The surface this binder covers is a patch of loops and helices, with a little strand, on a DUF2625 family protein from Actinomycetes. The binder is a nanobody that reaches it with three loops, CDR1, CDR2 and CDR3. All structures and effects on binding described here come from computational prediction, not laboratory measurement.

Target: MNRTADELANVADPVWPEMLRAVNSHDDARVIPLPRERGMRVLEALQVTARSALGALALNTGGLVVDHGWFRIFGGGGEGVPDLASVNSLPASGPPPALLVAQDVLGGQFAIDGGGLRLNPGAVCYLGPDTLTWGDLGIGHGQFVFSAIEGHLAEAFADLRWPGWEEEVSALAPGQGITLYPPPFSEEGRDIGKVHRRPAPMEELVLFYADAAAQLNERTDRECRTP

Starting binder: QVQLVESGGGLVQPGGSLRLSCAASGFKSGLNAMGWFRQDPGKEREFVAALNWNSGNTAYADSVKGRFTISRDNAKNTLYLQMNNPKPEDTAVYYCARNFFLTASGAYRRSGYWGQGTQVTVSS

Computed backbone of the complex, before any changes:
């Protein structure tokens, strides 16, 4: 049932031209370059068409760096941003329970709920360093991508930002994030403006918060599990 | 300027009903859950009900499930809480909140956008 990369790429009304226009309208956003052959491989592994935002990102970008670099939206991979296929272990035998699609500079993760998050199938959900639990954003991936490009997520993420964050974040390579000490999920780390900040590899941040979230979920599952 | 203005609080008899409103203004756009929290004197605010504005998905605290209903009016940018069959333990100051994410437990990232609150008193 797999379509070829050519069949997935060569579609009527691809979304990439609209997306590129949106990125080019904002000085705080840019496209990570991608060789075409890599984009074709990632698109084939995903099995989505270039009519979708997922397909457009996979085929035409290594990813997007938007909102001064706060959000790193996944595409075909590059500059330390993972590609949509590898980060999700694709291709796979069935649809994934959740599809990772972006990360933020603090190590927060964004995923489309495939049913496994038990929140809102088809919507983008966020796992943040402050809550260590998945939360439903209530929009699809396409709307998420355009909202991030256009700066429309700023109010939703204001509590994770500090005075001067724009300059500090824009100075980082896309494969870097910012570690916060004490961490935002702790009582002492609640005031983001007063914690110590330093650059760190993005992978280390993501793993740190994933481990912390897993430990919290294990405790919750033991205490509240109902057969 | 972002504003959340609650109204509709007051005295209600057990088994009656009351409808709270929260008018939101000054938001340009965004992905938001809106919801109701309540607070007894000397206690922390507790979650009551939330609605994800874009999807319409809702969550309720166990203590109010089946009695309270959250809803919205997109044209008026207004959130409602219909309180049916209130009990004396529902007596509290009710606060509207915005810019948080709906989770499986109802918990969310803390936002700085809160209203001033409206008192609901359920006679005993």
């Amino acid at each position: 049932m797999n379509r070829t990369a050519d069949e997935l790429a060569n579609v009527a009304d691809p979304v990439w031209p609209e997306m590129l226009r949106a990125v080019n309208s904002h000085d705080d956003a840019r496209v990570i370059p991608l060789p075409r052959e890599r984009g074709m491989r990632v698109l084939e592994a995903l099995q989505v068409t270039a009519r979708s935002a997922l397909g457009a990102l996979a085929l035409n970008t290594g990813g997007l760096v938007v909102d001064h670099g706060w959000f790193r939206i996944f595409g075909g991979g590059g500059e330390g941003v993972p590609d949509l296929a590898s980060v999700n272990s694709l291709p796979a035998s069935g649809p994934p329970p959740a599809l990772l699609v972006a990360q933020d500079v603090l190590g927060g993760q964004f995923a489309i709920d495939g049913g496994g998050l038990r929140l809102n199938p088809g919507a983008v959900c966020y796992l943040g360093p402050d809550t260590l639990t998945w939360g439903d954003l209530g929009i699809g991936h396409g709307q998420f991508v355009f909202s991030a490009i256009e700066g429309h997520l700023a109010e939703a993420f204001a509590d994770l930002r500090w005075p001067g964050w724009e300059e500090e974040v824009s100075a980082l390579a896309p494969g870097q994030g910012i570690t916060l000490y004490p961490p935002p999920f702790s009582e002492e780390g609640r005031d983001i403006g007063k914690v110590h900040r330093r650059p760190a590899p993005m992978e280390e941040l993501v793993l740190f918060y994933a481990d912390a979230a897993a430990q919290l979920n294990e405790r919750t599952d033991r205490e509240c599990r109902t057969p | 300027q972002v504003q959340l203005v609650e109204s509709g609080g007051g005295l209600v008899q057990p088994g009656g009903s009351l409808r709270l409103s929260c008018a939101a203004s000054g938001f340009k756009s965004g992905l938001n859950a809106m919801g109701w929290f309540r607070q007894d004197p000397g206690k922390e605010r507790e979650f009551v009900a939330a609605l994800n504005w874009n999807s319409g998905n809702t969550a309720y605290a166990d203590s109010v499930k089946g009695r309270f209903t959250i809803s919205r009016d997109n044209a008026k940018n207004t959130l409602y809480l219909q309180m049916n069959n209130p009990k004396p333990e529902d007596t509290a100051v009710y606060y509207c909140a915005r810019n948080f994410f709906l989770t499986a437990s109802g918990a969310y990232r803390r936002s700085g956008y809160w209203g001033q609150g409206t008192q609901v008193t359920v006679s005993s």

Numbering runs sequentially along each chain, without an antibody scheme. Each variant is made from the best binder so far, called the parent, and compared with it.

Q: What happens to binding of the target when the binder carries Ser111Tyr?

A: Predicted binding deteriorates. In the parent, the backbone of CDR3's Ser111 hydrogen-bonds to target Asp159. The tyrosine variant cannot be placed reliably on the target, so contacts do not explain the loss. The parent stays.

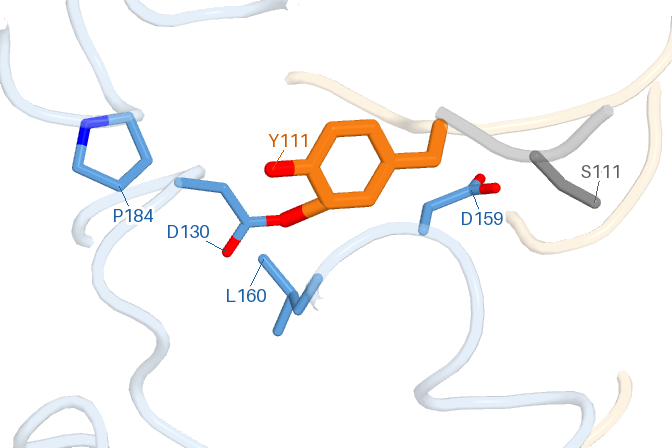
Ser111Tyr is shown with target Asp130, Asp159, Leu160 and Pro184, the old side chain in gray, the new in orange and target residues in blue. Dashes in these pictures mark polar contacts in a single prediction; the text follows the consensus of the predictions, so the two can differ.

Q: Imagine a binder that differs from the parent only by Asn99Leu and Arg110Asp. How would its affinity compare?

A: Its predicted affinity is lower. In CDR3, Asn99 rests against target Glu155, while Arg110 lies near the similarly positive target Arg190. Reversing that charge looks attractive, but the variant has no dependable pose, and neither edit can be blamed alone. Both are dropped.

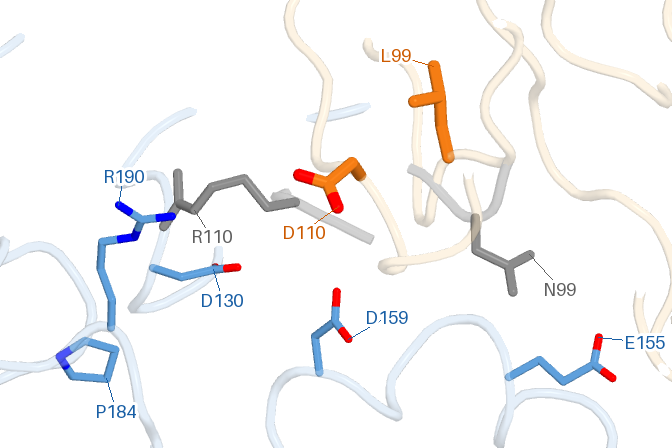
Asn99Leu and Arg110Asp are overlaid on the parent's pose, near target Asp130, Glu155, Asp159 and Arg190.

Q: Where does the variant with Gly30Ser, Ala104Arg and Gly112Lys land relative to the parent?

A: Above it in predicted binding. CDR3's Ala104 only grazes target Leu119 and Trp134, whereas arginine lies against target Arg118 and Leu119, its long side chain perhaps compensating for the like charge. CDR1's Ser30 now brushes target Gln143, and CDR3's Lys112, like the glycine, hardly meets target Asp159. Contact with target Ala156 passes from binder Phe101 to Phe100. All three edits carry forward, their contributions unseparated.

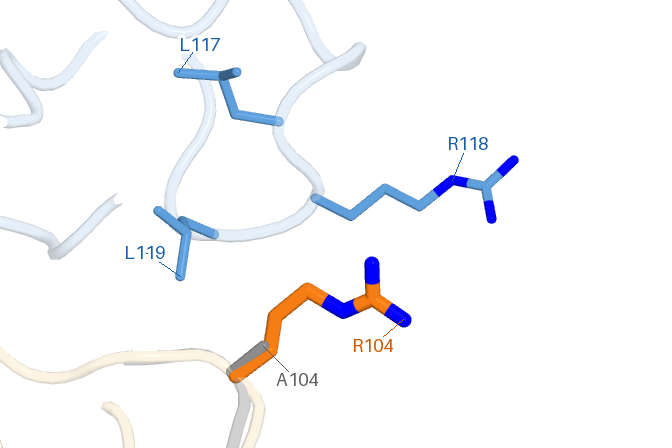
Ala104Arg is shown with target Leu117, Arg118 and Leu119.

Q: What's the likely effect of Tyr108Asp with Ser111Trp?

A: A gain in binding is predicted. In CDR3, Asp108 meets target Thr131, where tyrosine has no lasting contact. Ser111 by now only skims target Asp159, and tryptophan finds no steady partner. Binder Arg109 trades its salt bridge with target Asp130 for a hydrogen bond to the backbone of target Pro184, and binder Leu31 gains contact with target Leu137. The benefit may lie in this rearrangement. Both edits are kept.

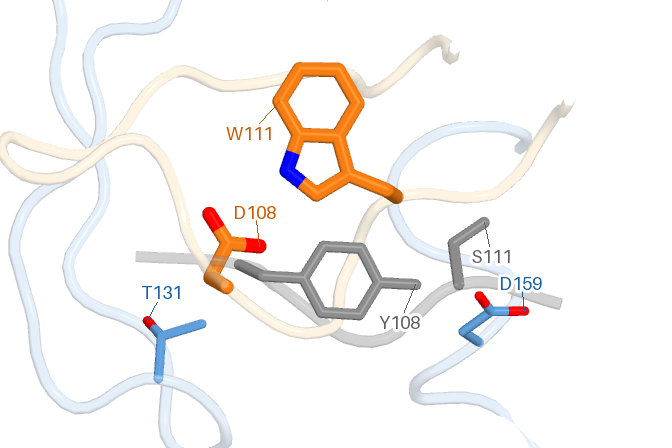
Tyr108Asp and Ser111Trp appear with target Thr131 and Asp159.

Q: What happens to binding with Asn57Asp and Arg104Leu?

A: Predicted binding deteriorates sharply. CDR2's Asn57 and CDR3's Arg104 hydrogen-bond to the target backbone at Leu119 and Leu117, respectively. Neither new side chain can donate a hydrogen bond, a possible cause, although no trustworthy pose is available to check it. The parent stands.

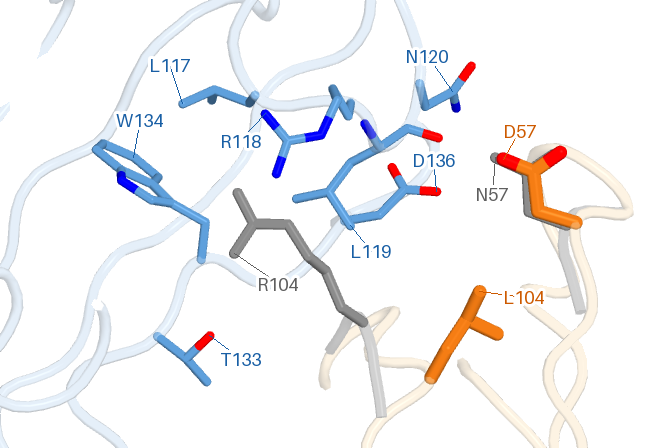
Asn57Asp and Arg104Leu are overlaid on the parent's pose, near target Leu117, Arg118, Leu119 and Asn120.

Q: Imagine the parent with only Asn52Ser and Phe100Lys changed. How would its affinity compare?

A: Its modelled affinity is far lower. CDR3's Phe100 lies against target Glu155 and Ala156; lysine keeps the alanine contact and forms salt bridges with target Asp130 and Asp159. In CDR2, the shorter Ser52 loses asparagine's hydrogen bond to the backbone of target Asp136. Binder Asn32 gains bonds to that loop, but binder Leu31 leaves target Leu137, Ile139 and Leu153 for Glu155. The new polar contacts apparently cannot repay these losses. Neither edit is kept.

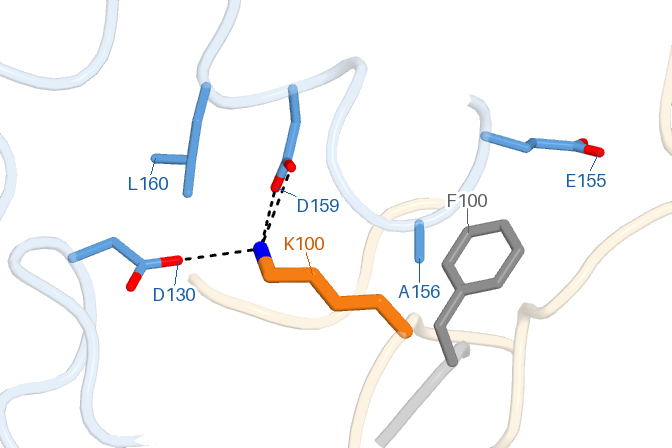
Phe100Lys is shown with target Asp130, Glu155, Ala156, Asp159 and Leu160.

Q: Where does the variant with Asn52Thr and Phe100Met land?

A: Far below the parent in predicted binding, and without a reliable pose. Threonine may not reproduce binder Asn52's bond to target Asp136, and methionine lacks the flat ring that binder Phe100 lays on the target helix. The two positions again change together, so the cause is unresolved. Both edits are discarded.

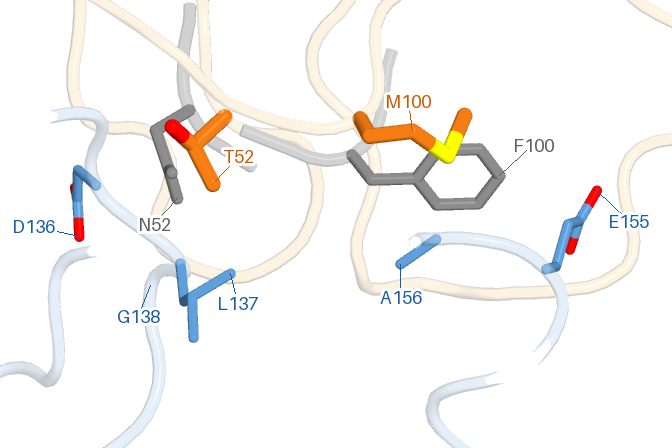
Asn52Thr and Phe100Met appear with target Asp136, Leu137, Gly138, Glu155 and Ala156.

Q: What's the likely effect of Phe100Tyr?

A: A loss in binding is predicted. The ring still rests on target Glu155 and Ala156, but binder Arg98 loses its salt bridge and Tyr113 its hydrogen bond to that glutamate. Binder Arg109 also loses its bond to target Pro184. The added hydroxyl may unsettle the surrounding loop, and phenylalanine stays.

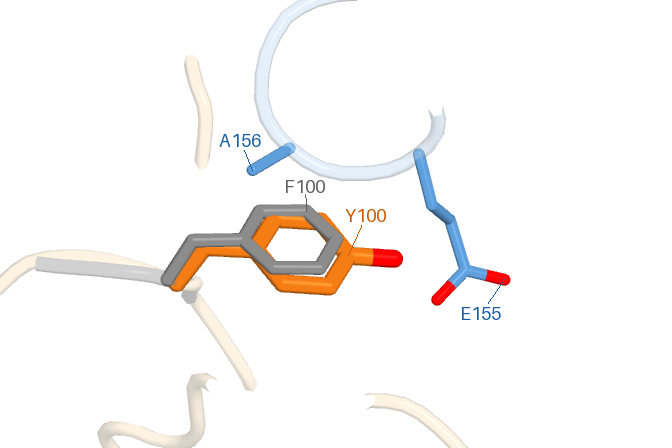
Phe100Tyr is shown with target Glu155 and Ala156.

Q: What happens to binding when the binder carries Ser55Gln and Lys112Phe?

A: Computed binding deteriorates greatly. In the parent, CDR2's Ser55 hydrogen-bonds to target Asp136, and CDR3's Lys112 now forms a salt bridge with target Asp159. Phenylalanine cannot pair with that charge, and glutamine may be too long, but the variant's uncertain placement leaves both ideas untested. The parent remains.

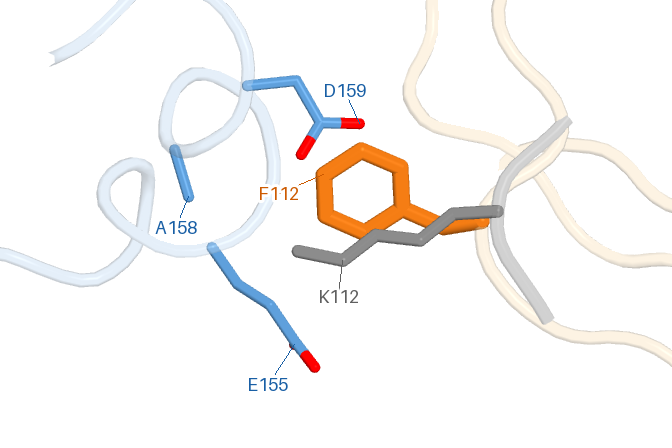
Lys112Phe is overlaid on the parent's pose, beside target Glu155, Ala158 and Asp159.

Q: Imagine adding Asn54Arg, Asn57Ile and Asp108Val to the parent. How would affinity compare?

A: Much lower affinity is expected. Binder Asn54 sits against target Gly138, binder Asn57 bonds to the backbone of target Leu119, and binder Asp108 touches target Thr131. Arginine might crowd the first site, and isoleucine's side chain cannot hydrogen-bond. No credible pose emerges to distinguish the causes, and all three edits are dropped.

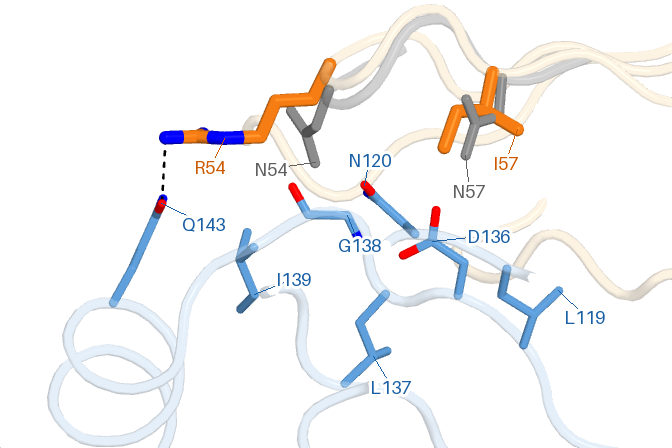
Asn54Arg and Asn57Ile appear near target Leu119, Asn120, Gly138 and Ile139.

Q: Where does the variant with Phe101Met and Leu102Asn land?

A: Far below the parent, as modelled. CDR3's Phe101 nestles among target Tyr126, Gly135, Leu137 and Phe157, while binder Leu102 shares a backbone-to-backbone hydrogen bond with target Asp136. Methionine may fill that largely hydrophobic site poorly, or asparagine may alter the loop's shape; the variant's pose is too uncertain to say. The parent is unchanged.

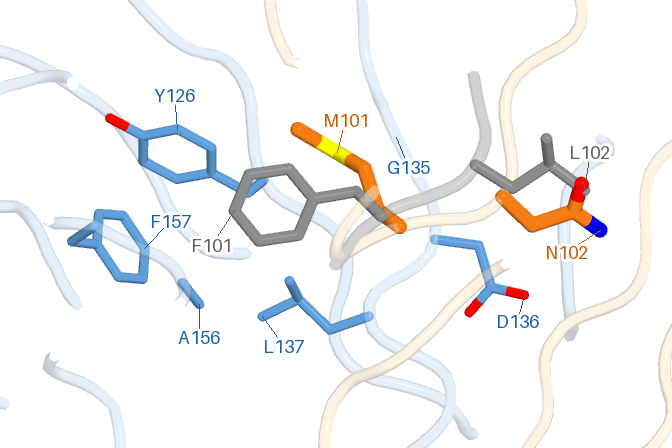
Phe101Met and Leu102Asn are shown near target Tyr126, Asp136, Leu137 and Phe157.

Q: What's the likely effect of Leu31Asp with Asn52Ser?

A: A large loss in predicted binding. CDR1's Leu31 sits against target Leu137, Ile139 and Leu153, a hydrophobic patch where burying a charge should be costly. However, the variant has no settled pose, and every variant replacing binder Asn52 fares badly, so aspartate cannot take all the blame. Neither edit survives.

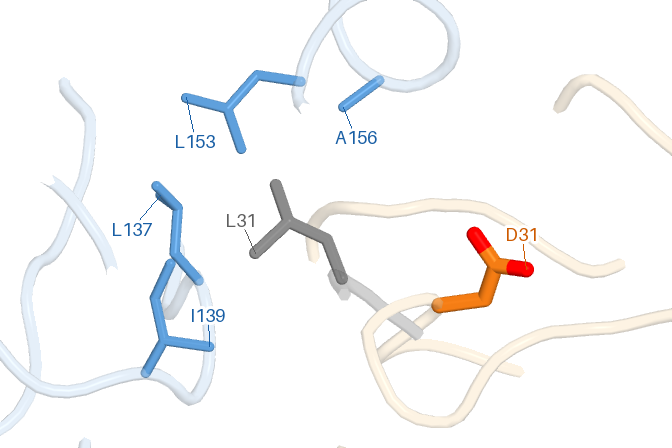
Leu31Asp is shown with target Leu137, Ile139, Leu153 and Ala156.

Q: What happens to binding with Leu31Ile?

A: Predicted binding improves. Isoleucine keeps leucine's contacts with target Leu137, Ile139 and Leu153 and adds Ala156, suggesting that branching nearer the backbone suits this patch. Binder Ser30 gains a backbone hydrogen bond with target His152, and binder Asn54 reaches target Ile139, although binder Asn57 and Tyr113 lose their bonds to target Leu119 and Glu155. The edit carries forward.

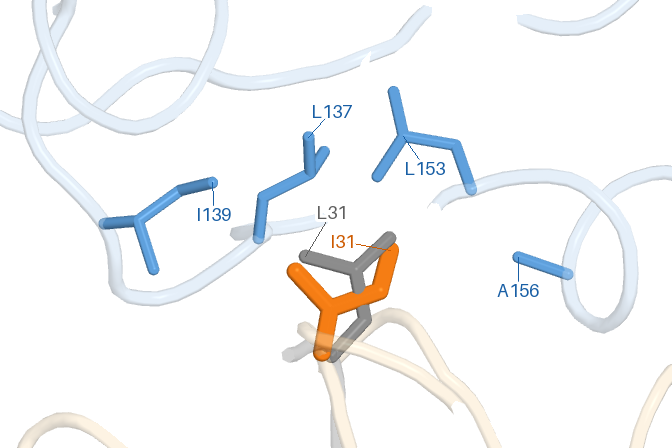
Leu31Ile is shown with target Leu137, Ile139, Leu153 and Ala156.

Q: Imagine a binder differing from the parent only by Ser29Asp and Tyr113Asn. How would its affinity compare?

A: Its predicted affinity is higher. CDR1's Ser29 bonds through its backbone to target Glu155. Aspartate keeps that bond, settles against target His152, Leu153 and Glu155, and hydrogen-bonds to the target backbone at Ala154, Glu155 and Ala156. This resembles an acid capping the exposed amides of a helix, which may outweigh repulsion from the glutamate. In CDR3, Tyr113 only grazes target Glu155, and asparagine makes no lasting contact. Both edits are kept, though neither is tested alone.

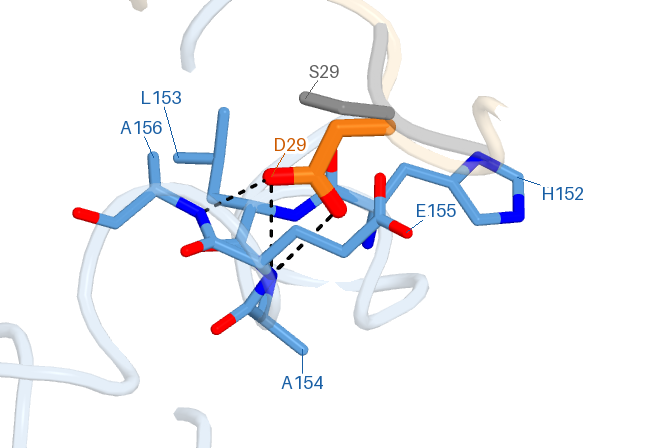
Ser29Asp is shown with target His152, Leu153, Ala154, Glu155 and Ala156.

The best design overall carries Ser29Asp, Gly30Ser, Leu31Ile, Ala104Arg, Tyr108Asp, Ser111Trp, Gly112Lys and Tyr113Asn. It is predicted to bind far better than the start, with a confidently modelled interface.

Final binder: QVQLVESGGGLVQPGGSLRLSCAASGFKDSINAMGWFRQDPGKEREFVAALNWNSGNTAYADSVKGRFTISRDNAKNTLYLQMNNPKPEDTAVYYCARNFFLTRSGADRRWKNWGQGTQVTVSS

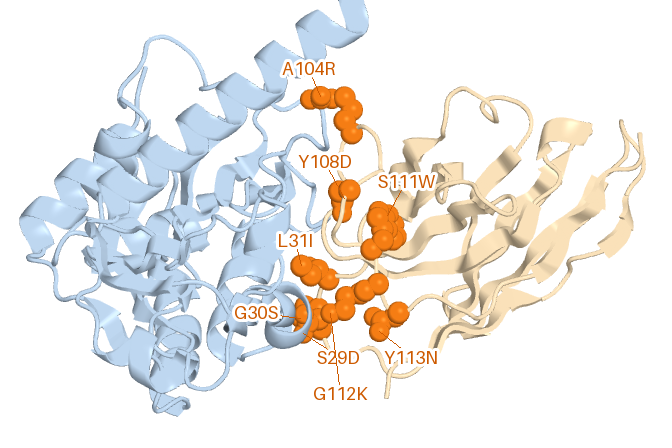
The whole final complex shows the target in pale blue and the binder in pale orange, with side chains that differ from the start as orange spheres.

For this target, the predictions favor hydrophobic anchors surrounded by hydrogen bonds to the target backbone. The binder's anchors are Ile31 on the patch around target Leu137 and Leu153, Phe101 beside target Tyr126 and Phe157, and Phe100 on target Glu155 and Ala156. Single edits support isoleucine over leucine at 31 and phenylalanine over tyrosine at 100.

Evidence for the polar positions comes from combined edits and is less direct. It favors binder Asp29 at the target helix, Asn52 and the Leu102 backbone at target Asp136, and Asn57 and Arg104 along the target loop from Leu117 to Asn120. In the final model, positive binder residues Arg98, Arg110 and Lys112 pair with target Glu155, Asp130 and Asp159, respectively. The predictions disfavor variants that put charge on the anchors, remove their rings or replace those hydrogen-bonding side chains, even when new salt bridges form in exchange.